Edits to a nanobody against a Rothia TY-Chap domain protein

The target was the TY-Chap N-terminal domain-containing protein from Rothia.

Target sequence: MIWQEFEVHLFSTIINFTARTILIIGASNEQGKTGVPFAQFAGINALYGGNTDLVAAICGENVPEDMATFTPQQRDDLQQLGFTPSDDGMTWQRRLPWPAMSHVIWDTVRASTLRLRDIGGIESPDQLTYKAWRYPSNSTKNENDIGDKKLRIPELGIRREQQ

Starting nanobody, numbered sequentially rather than by an antibody scheme: QVQLQESGGGSVQAGGSLTLSCAASGYTFGLNSMGWFRQAPGKENEGVAAIHTNYGATTYADSVKGRFTISRDNAKDTVYLRMNSLKPEDTAIYYCASSDSYVLIWATFQYWGQGTQVTVSS

The two are predicted to dock like this:
Amino acid sequence: MIWQEFEVHLFSTIINFTARTILIIGASNEQGKTGVPFAQFAGINALYGGNTDLVAAICGENVPEDMATFTPQQRDDLQQLGFTPSDDGMTWQRRLPWPAMSHVIWDTVRASTLRLRDIGGIESPDQLTYKAWRYPSNSTKNENDIGDKKLRIPELGIRREQQ
Amino acid sequence: QVQLQESGGGSVQAGGSLTLSCAASGYTFGLNSMGWFRQAPGKENEGVAAIHTNYGATTYADSVKGRFTISRDNAKDTVYLRMNSLKPEDTAIYYCASSDSYVLIWATFQYWGQGTQVTVSS
């Protein structure tokens, strides 16, 4: 799969995202697990009611397994895509109301490929794996709803992490 | 799969201290965060403290900042919650939890222990 196809698949996955769903895409490590660099998407409930928000995050500069120094242009590009760095340097994040306009979703896809392809040097989406889950209906715990710990997203077009 | 076992709960007088432990087993390789939650009687579950697995970045609920410290021992796959200056309002069942999420968002925690009771008497 080429990167342009992956971007379309990721866009389609995000536009159909539902509440309580987490997706992590990253370089496959030597155990076949989804590792670093990564992109993550989290559908969460709004803090004070309302609709589900989406938190999009990409691997930041201070992740020990993939320490990176972004160029000034790369940081500017991420800011133009609406992303800001976390205080601990582990991520750059954008929180947006859900559902979002399609151009905003494309911005999160571009931030993901900027981090994975351009900064991370990943040559092909075939080097990526994903993991996904749906957490219980209560945001922290639900005794009657354990969620789905191994959610499948075959439309993403990359391998799910092994095991 | 990932299994979490809490220990160290008990009863203590106000102003006292307790340390909770959570041992992780199963597939602990690749866990990206661990944390502690609590549920007081008649209240909703709330996040207390969380830590990134690889380099120890932490976050705390405002109600426990300065009194509670989360730490980890990677060699033992164990996290600790040191609770100092305990108050009656800290009385709760405390749950260990873990997540594959790289973002410390309380809602994303996916594996849970069975809980340990902490009781703080006046």

Nothing was measured in a laboratory: the structures were predicted, and every effect was judged from a computed score of the interface.

Variant 1. A107L ranked about level with the starting design, which remained the working design. In the binder's CDR3, alanine had rested against target I44 and Y135. Leucine stayed on Y135 and added a backbone hydrogen bond to it, but lost I44, so the larger side chain seemed merely to exchange one contact for another.

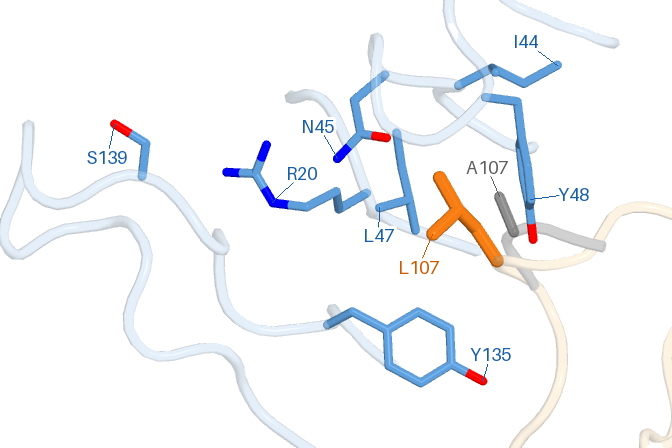
A107L near target I44 and Y135, with the old side chain in gray, the new one in orange and target residues in blue. These views use one predicted model apiece and draw its polar contacts as dashes; some don't hold up in repeat predictions, and the text doesn't count them.

Variant 2. N54E+Y55L+S101D ranked worse and was discarded. In CDR2, N54 had grazed target E65, while Y55 lay against P64 and M90 and hydrogen-bonded to the backbone of N62. In CDR3, S101 had hydrogen-bonded to target Q40. The variant could not be placed reliably on the target. A new acid near E65 may have been repelled, but the three effects could not be separated.

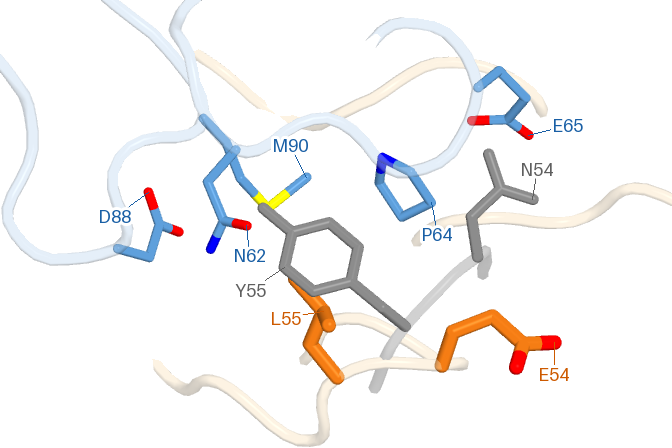
N54E and Y55L with target N62, P64, E65 and M90.

Variant 3. Q110R+Y111L was inferior by the score and was set aside. Near the end of CDR3, Q110 had leaned on target W133, whereas Y111 had no consistent partner. No dependable complex emerged. Arginine may have fitted poorly against W133, or the tyrosine may have helped support the loop.

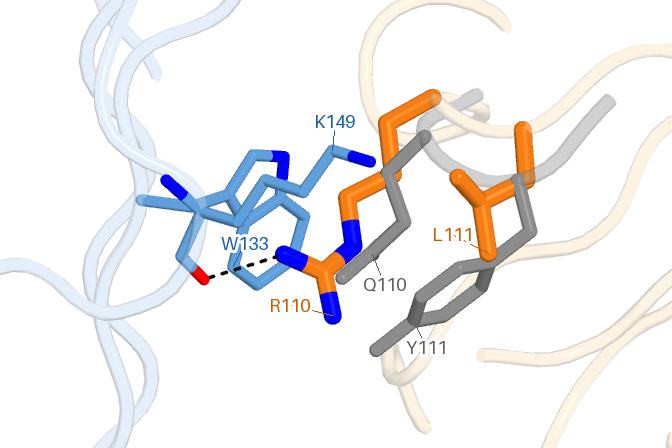
Q110R and Y111L with target W133 and K149.

Variant 4. Y102L+V103N+T108W was predicted to bind more weakly and was not kept. Within CDR3, Y102 had touched target V36 and F38 and bonded to Q40 through its backbone, V103 had met Q93, and T108 had met I22. The binding mode became uncertain, perhaps because a ring was removed, a nonpolar side chain became polar and a small one became bulky all at once.

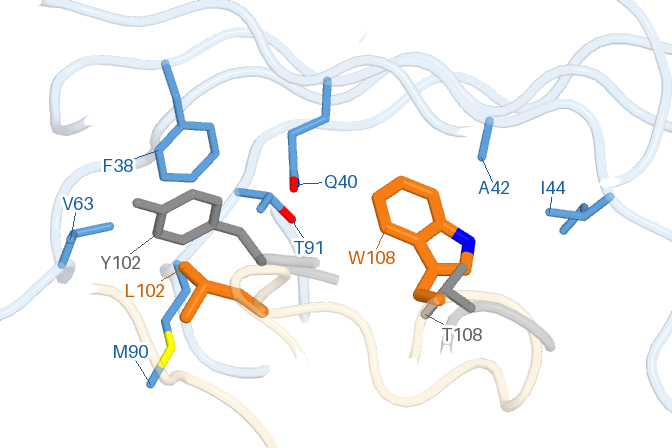
Y102L and T108W with target F38, Q40 and I44.

Variant 5. D100G+S101N ranked below the working design. D100, in CDR3, had formed a salt bridge with target K131 and lain against W133, while S101 bonded to Q40. Glycine could supply neither charge nor side-chain packing, and asparagine needed more room than serine. Either might explain why no convincing pose was found.

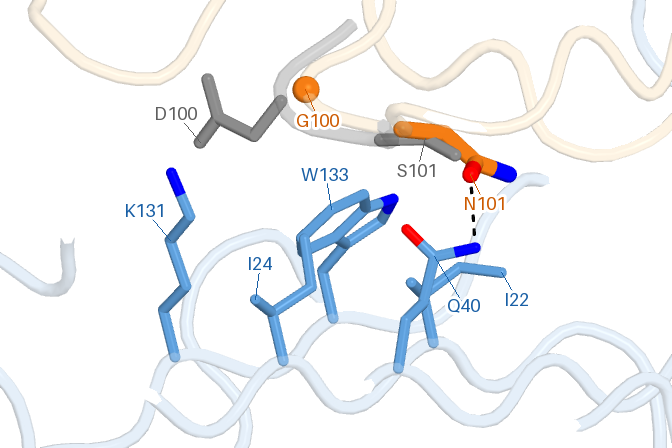
D100G and S101N with target Q40, K131 and W133.

Variant 6. D100Y on its own also ranked worse, and its position on the target was uncertain. Tyrosine could in principle stack on target W133 and would remove a negative charge from near target E161, but it could not form the salt bridge to K131. That charge pairing, or a slimmer side chain, seemed to matter more.

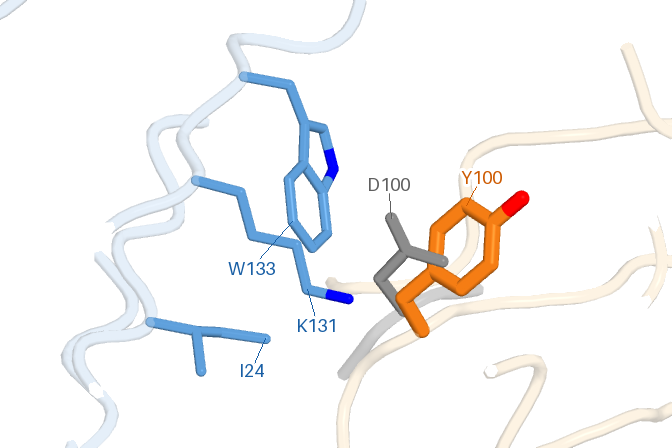
D100Y with target I24, K131 and W133.

Variant 7. With I105K, predicted binding was weaker, and the working design stood. This CDR3 isoleucine had sat against I44 and V55, both on strands of the target. The lysine variant gave no trustworthy pose, plausibly because a charged group is costly to bury against hydrocarbon side chains.

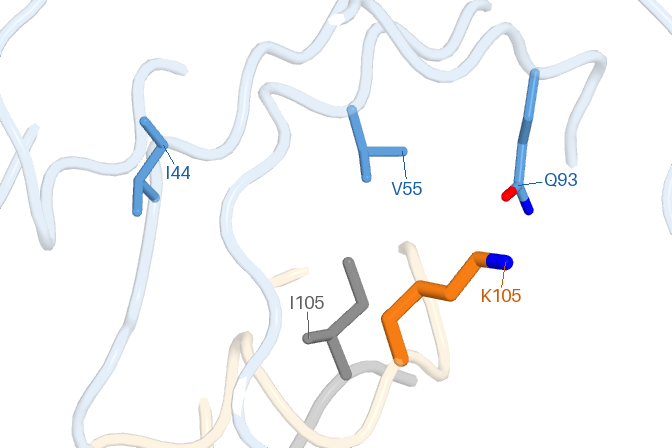
I105K with target I44, V55 and Q93.

Variant 8. I105P+T108P proved inferior by the score. The original residues had covered a nonpolar stretch of the target comprising I22, I44 and V55. Proline restricts the backbone and lacks an amide hydrogen, so two of them may have distorted CDR3, although the prediction was too uncertain to show this.

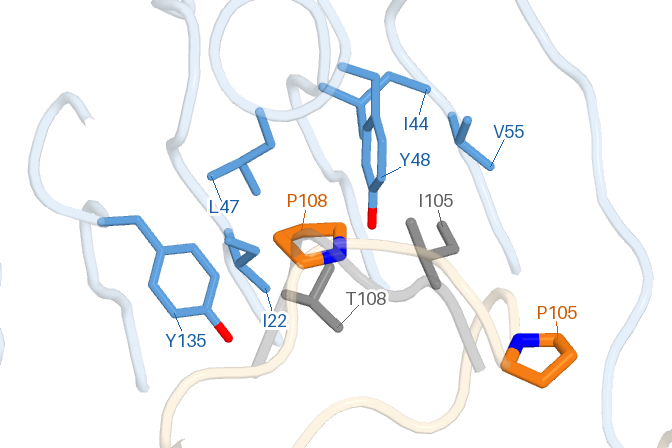
I105P and T108P with target I22, I44 and V55.

Variant 9. Y111E left the ranking essentially unchanged and was not adopted. Where tyrosine had made no lasting contact, glutamate formed a salt bridge with target K149, and binder Y55 gained a hydrogen bond to target E65. Such polar pairs may add little when they compete with water. The tyrosine was evidently replaceable, which cast some suspicion on Q110R in variant 3.

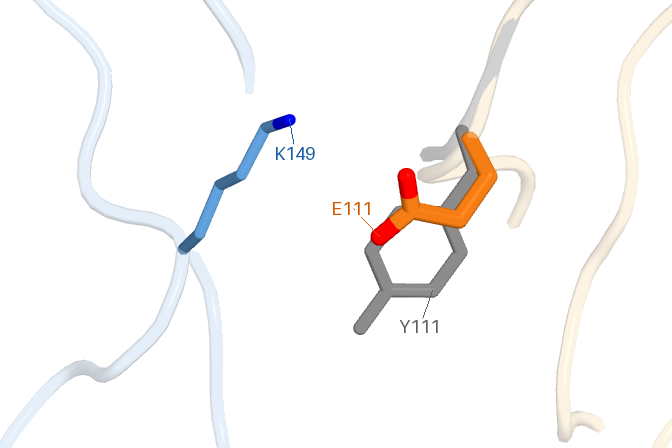
Y111E with target K149.

Variant 10. W106F ranked better and became the working design. Neither ring at this CDR3 position touched the target consistently, so the contacts did not explain the gain. An indirect effect on the shape of the loop was possible.

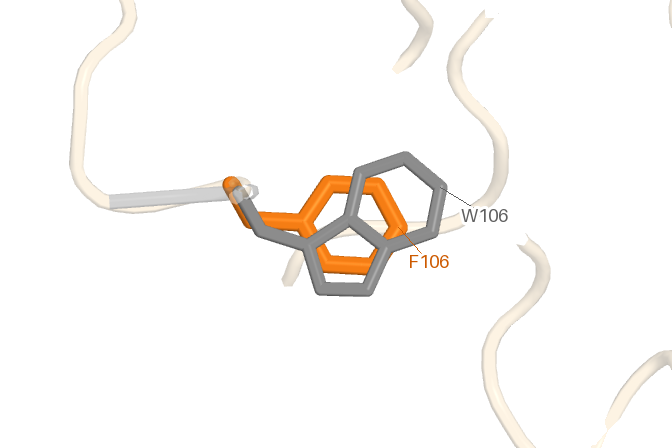
W106F, with no target residue close enough to be drawn.

Variant 11. H52S+A107E was superior by the score, and both edits were carried forward. In CDR2, serine gave up the histidine's contact with target M90, which binder N54 now touched instead. In CDR3, A107 had been resting on target Y135, whereas glutamate lay against I44 and formed no salt bridge. The smaller residue at 52 may have let CDR2 settle differently, but neither edit was tested alone.

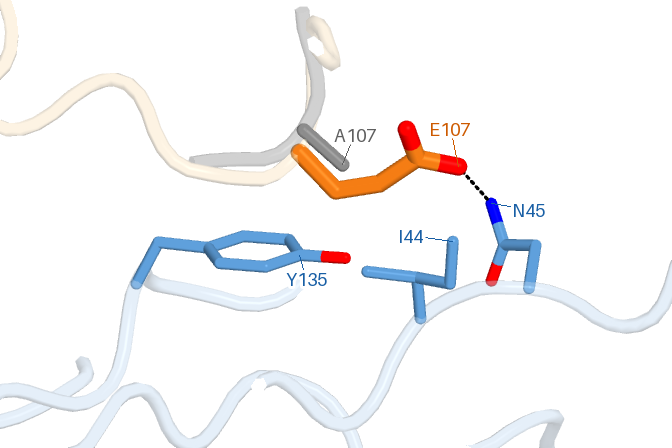
A107E with target I44, N45 and Y135.

Variant 12. Y55F made no appreciable difference to the ranking, so tyrosine was retained. Phenylalanine preserved the packing against target N62, P64, D88 and M90 but lost the hydrogen bonds to N62. Those bonds therefore appeared to contribute little.

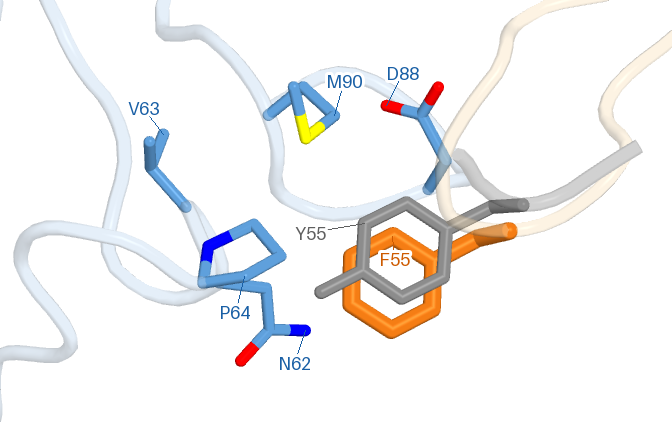
Y55F with target N62, P64, D88 and M90.

Variant 13. Y55H+S99R+D100E ranked far worse and was rejected. Y55 had lain across the target loops bearing N62 and D88, S99 in CDR3 had only brushed target W133, and D100 had paired with K131. No reliable pose remained. Since glutamate preserved the charge at 100, a bulky, positive arginine beside that salt bridge was a plausible cause, though unproven.

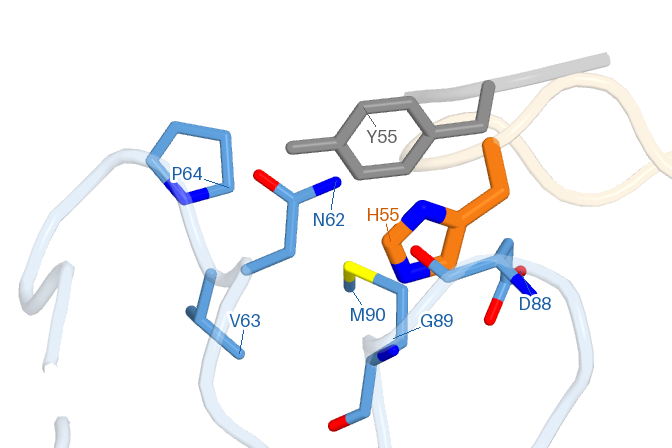
Y55H, from the variant laid onto the earlier design's pose, with target N62, P64, D88 and M90.

Variant 14. S101R was predicted to bind far more weakly than the working design. Serine had hydrogen-bonded to Q40 on a target strand, and with arginine the nanobody could not be positioned with any certainty. The site probably had too little room for a long, charged side chain, in keeping with the results for variants carrying aspartate or asparagine here.

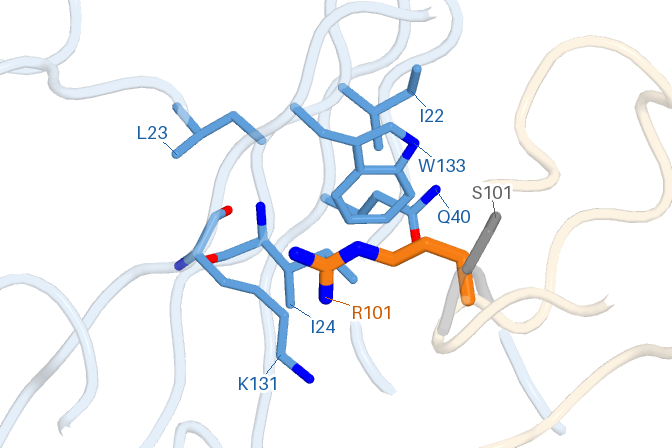
S101R, from the variant laid onto the earlier design's pose, with target I22, I24, Q40 and W133.

Variant 15. For V103Y, the ranking was again far worse. Valine had fitted against target V55 and Q93, and the tyrosine variant yielded no credible complex. A large ring probably could not be accommodated between CDR3 and these strands.

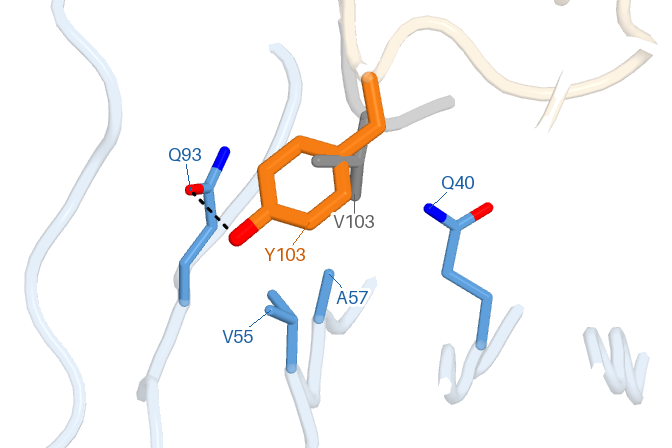
V103Y with target Q40, V55, A57 and Q93.

Variant 16. Y102P scored on a par with the working design and was not taken up. Proline kept the contact with target F38 but lost I24 and the backbone hydrogen bond to Q40. The pose shifted: binder L31 reached target G35 and F38, and binder Y55 moved from N62 to V63, while binder Y27 left target K33 and N54 left M90. The gains may have offset the losses.

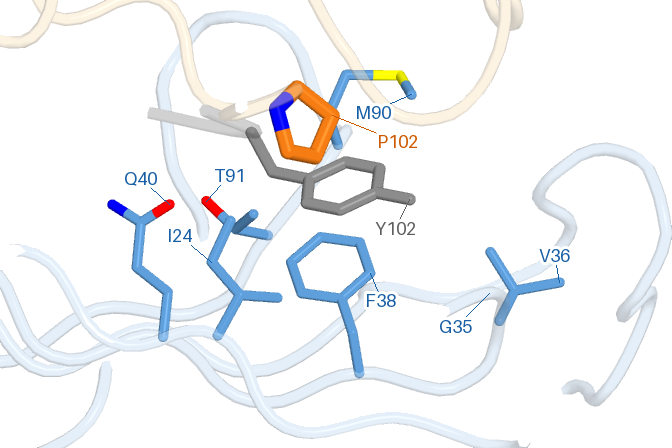
Y102P with target I24, F38 and Q40.

Variant 17. Y55G was predicted to bind more tightly and became the working design. Glycine surrendered all of the tyrosine's contacts with target N62, P64, D88 and M90. The nanobody shifted, and although its Y27 lost target K33, its S52 now hydrogen-bonded to target D88 and its A57 rested against the same residue. Removing the ring, or freeing the backbone, apparently let CDR2 sit more favorably, which phenylalanine had not done.

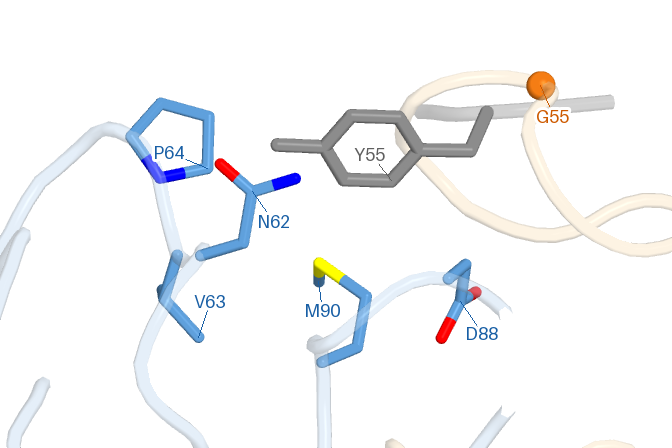
Y55G with target N62, P64, D88 and M90.

Variant 18. T53P+A57S+D100E ranked better, and all three edits were kept. In CDR2, proline retained the threonine's contact with target M90, and S57 added side-chain and backbone hydrogen bonds to target D88. E100 preserved the salt bridge to K131 and the packing on W133, though it lay near the like charge of E161. Binder N54 gained target P64 and a bond to the N62 backbone, binder Y102 reached M90, and binder I105 lost V55. The bonds to D88 offered a plausible explanation, but no edit was isolated. D100E was at least tolerable here, suggesting that it had not been the sole problem in variant 13.

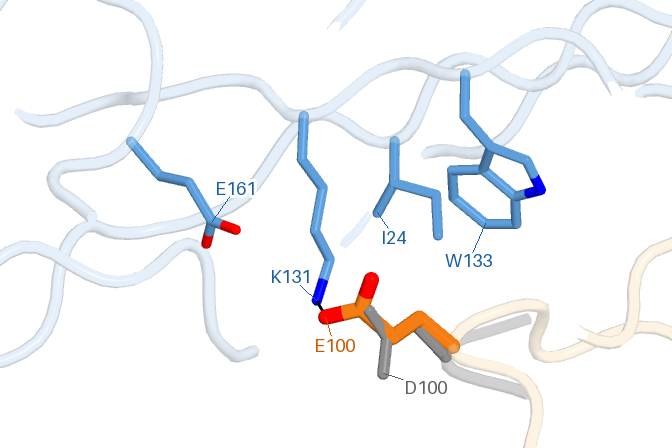
D100E with target K131, W133 and E161.

The best design overall was variant 18, carrying H52S+T53P+Y55G+A57S+D100E+W106F+A107E. It ranked far better than the start, and its interface was predicted with confidence.

Final sequence: QVQLQESGGGSVQAGGSLTLSCAASGYTFGLNSMGWFRQAPGKENEGVAAISPNGGSTTYADSVKGRFTISRDNAKDTVYLRMNSLKPEDTAIYYCASSESYVLIFETFQYWGQGTQVTVSS

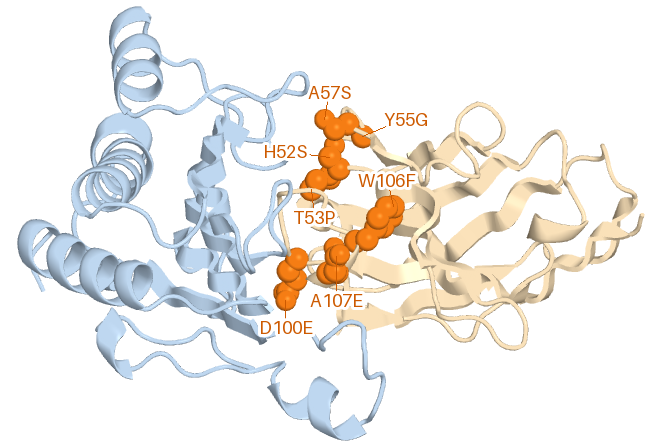
The whole final complex, with the target in pale blue, the binder in pale orange and side chains that differ from the start as orange spheres.

The predictions favored a binder whose CDR3 fitted closely against the target's strands. They preferred an acid at binder position 100 for target K131, a small hydrogen-bonding residue at 101 for Q40, a compact nonpolar one at 103 for V55 and Q93, and a hydrophobic one at 105 for I44. Binder Y102 covered target I24, F38 and M90, although proline was tolerated there. Binder T108 and Q110, never edited alone, held target I22, Y135 and W133. Position 107 accepted varied side chains, and phenylalanine was preferred to tryptophan at 106 for reasons that remained unclear.

In CDR2, the predictions favored glycine over an aromatic ring at 55, and the best design had serines at 52 and 57 bonding to target D88, with P53 and N54 against M90. They disfavored replacing the acid at 100 with tyrosine, placing a charge such as lysine at 105 and, most strongly, introducing bulky side chains at 101 or 103.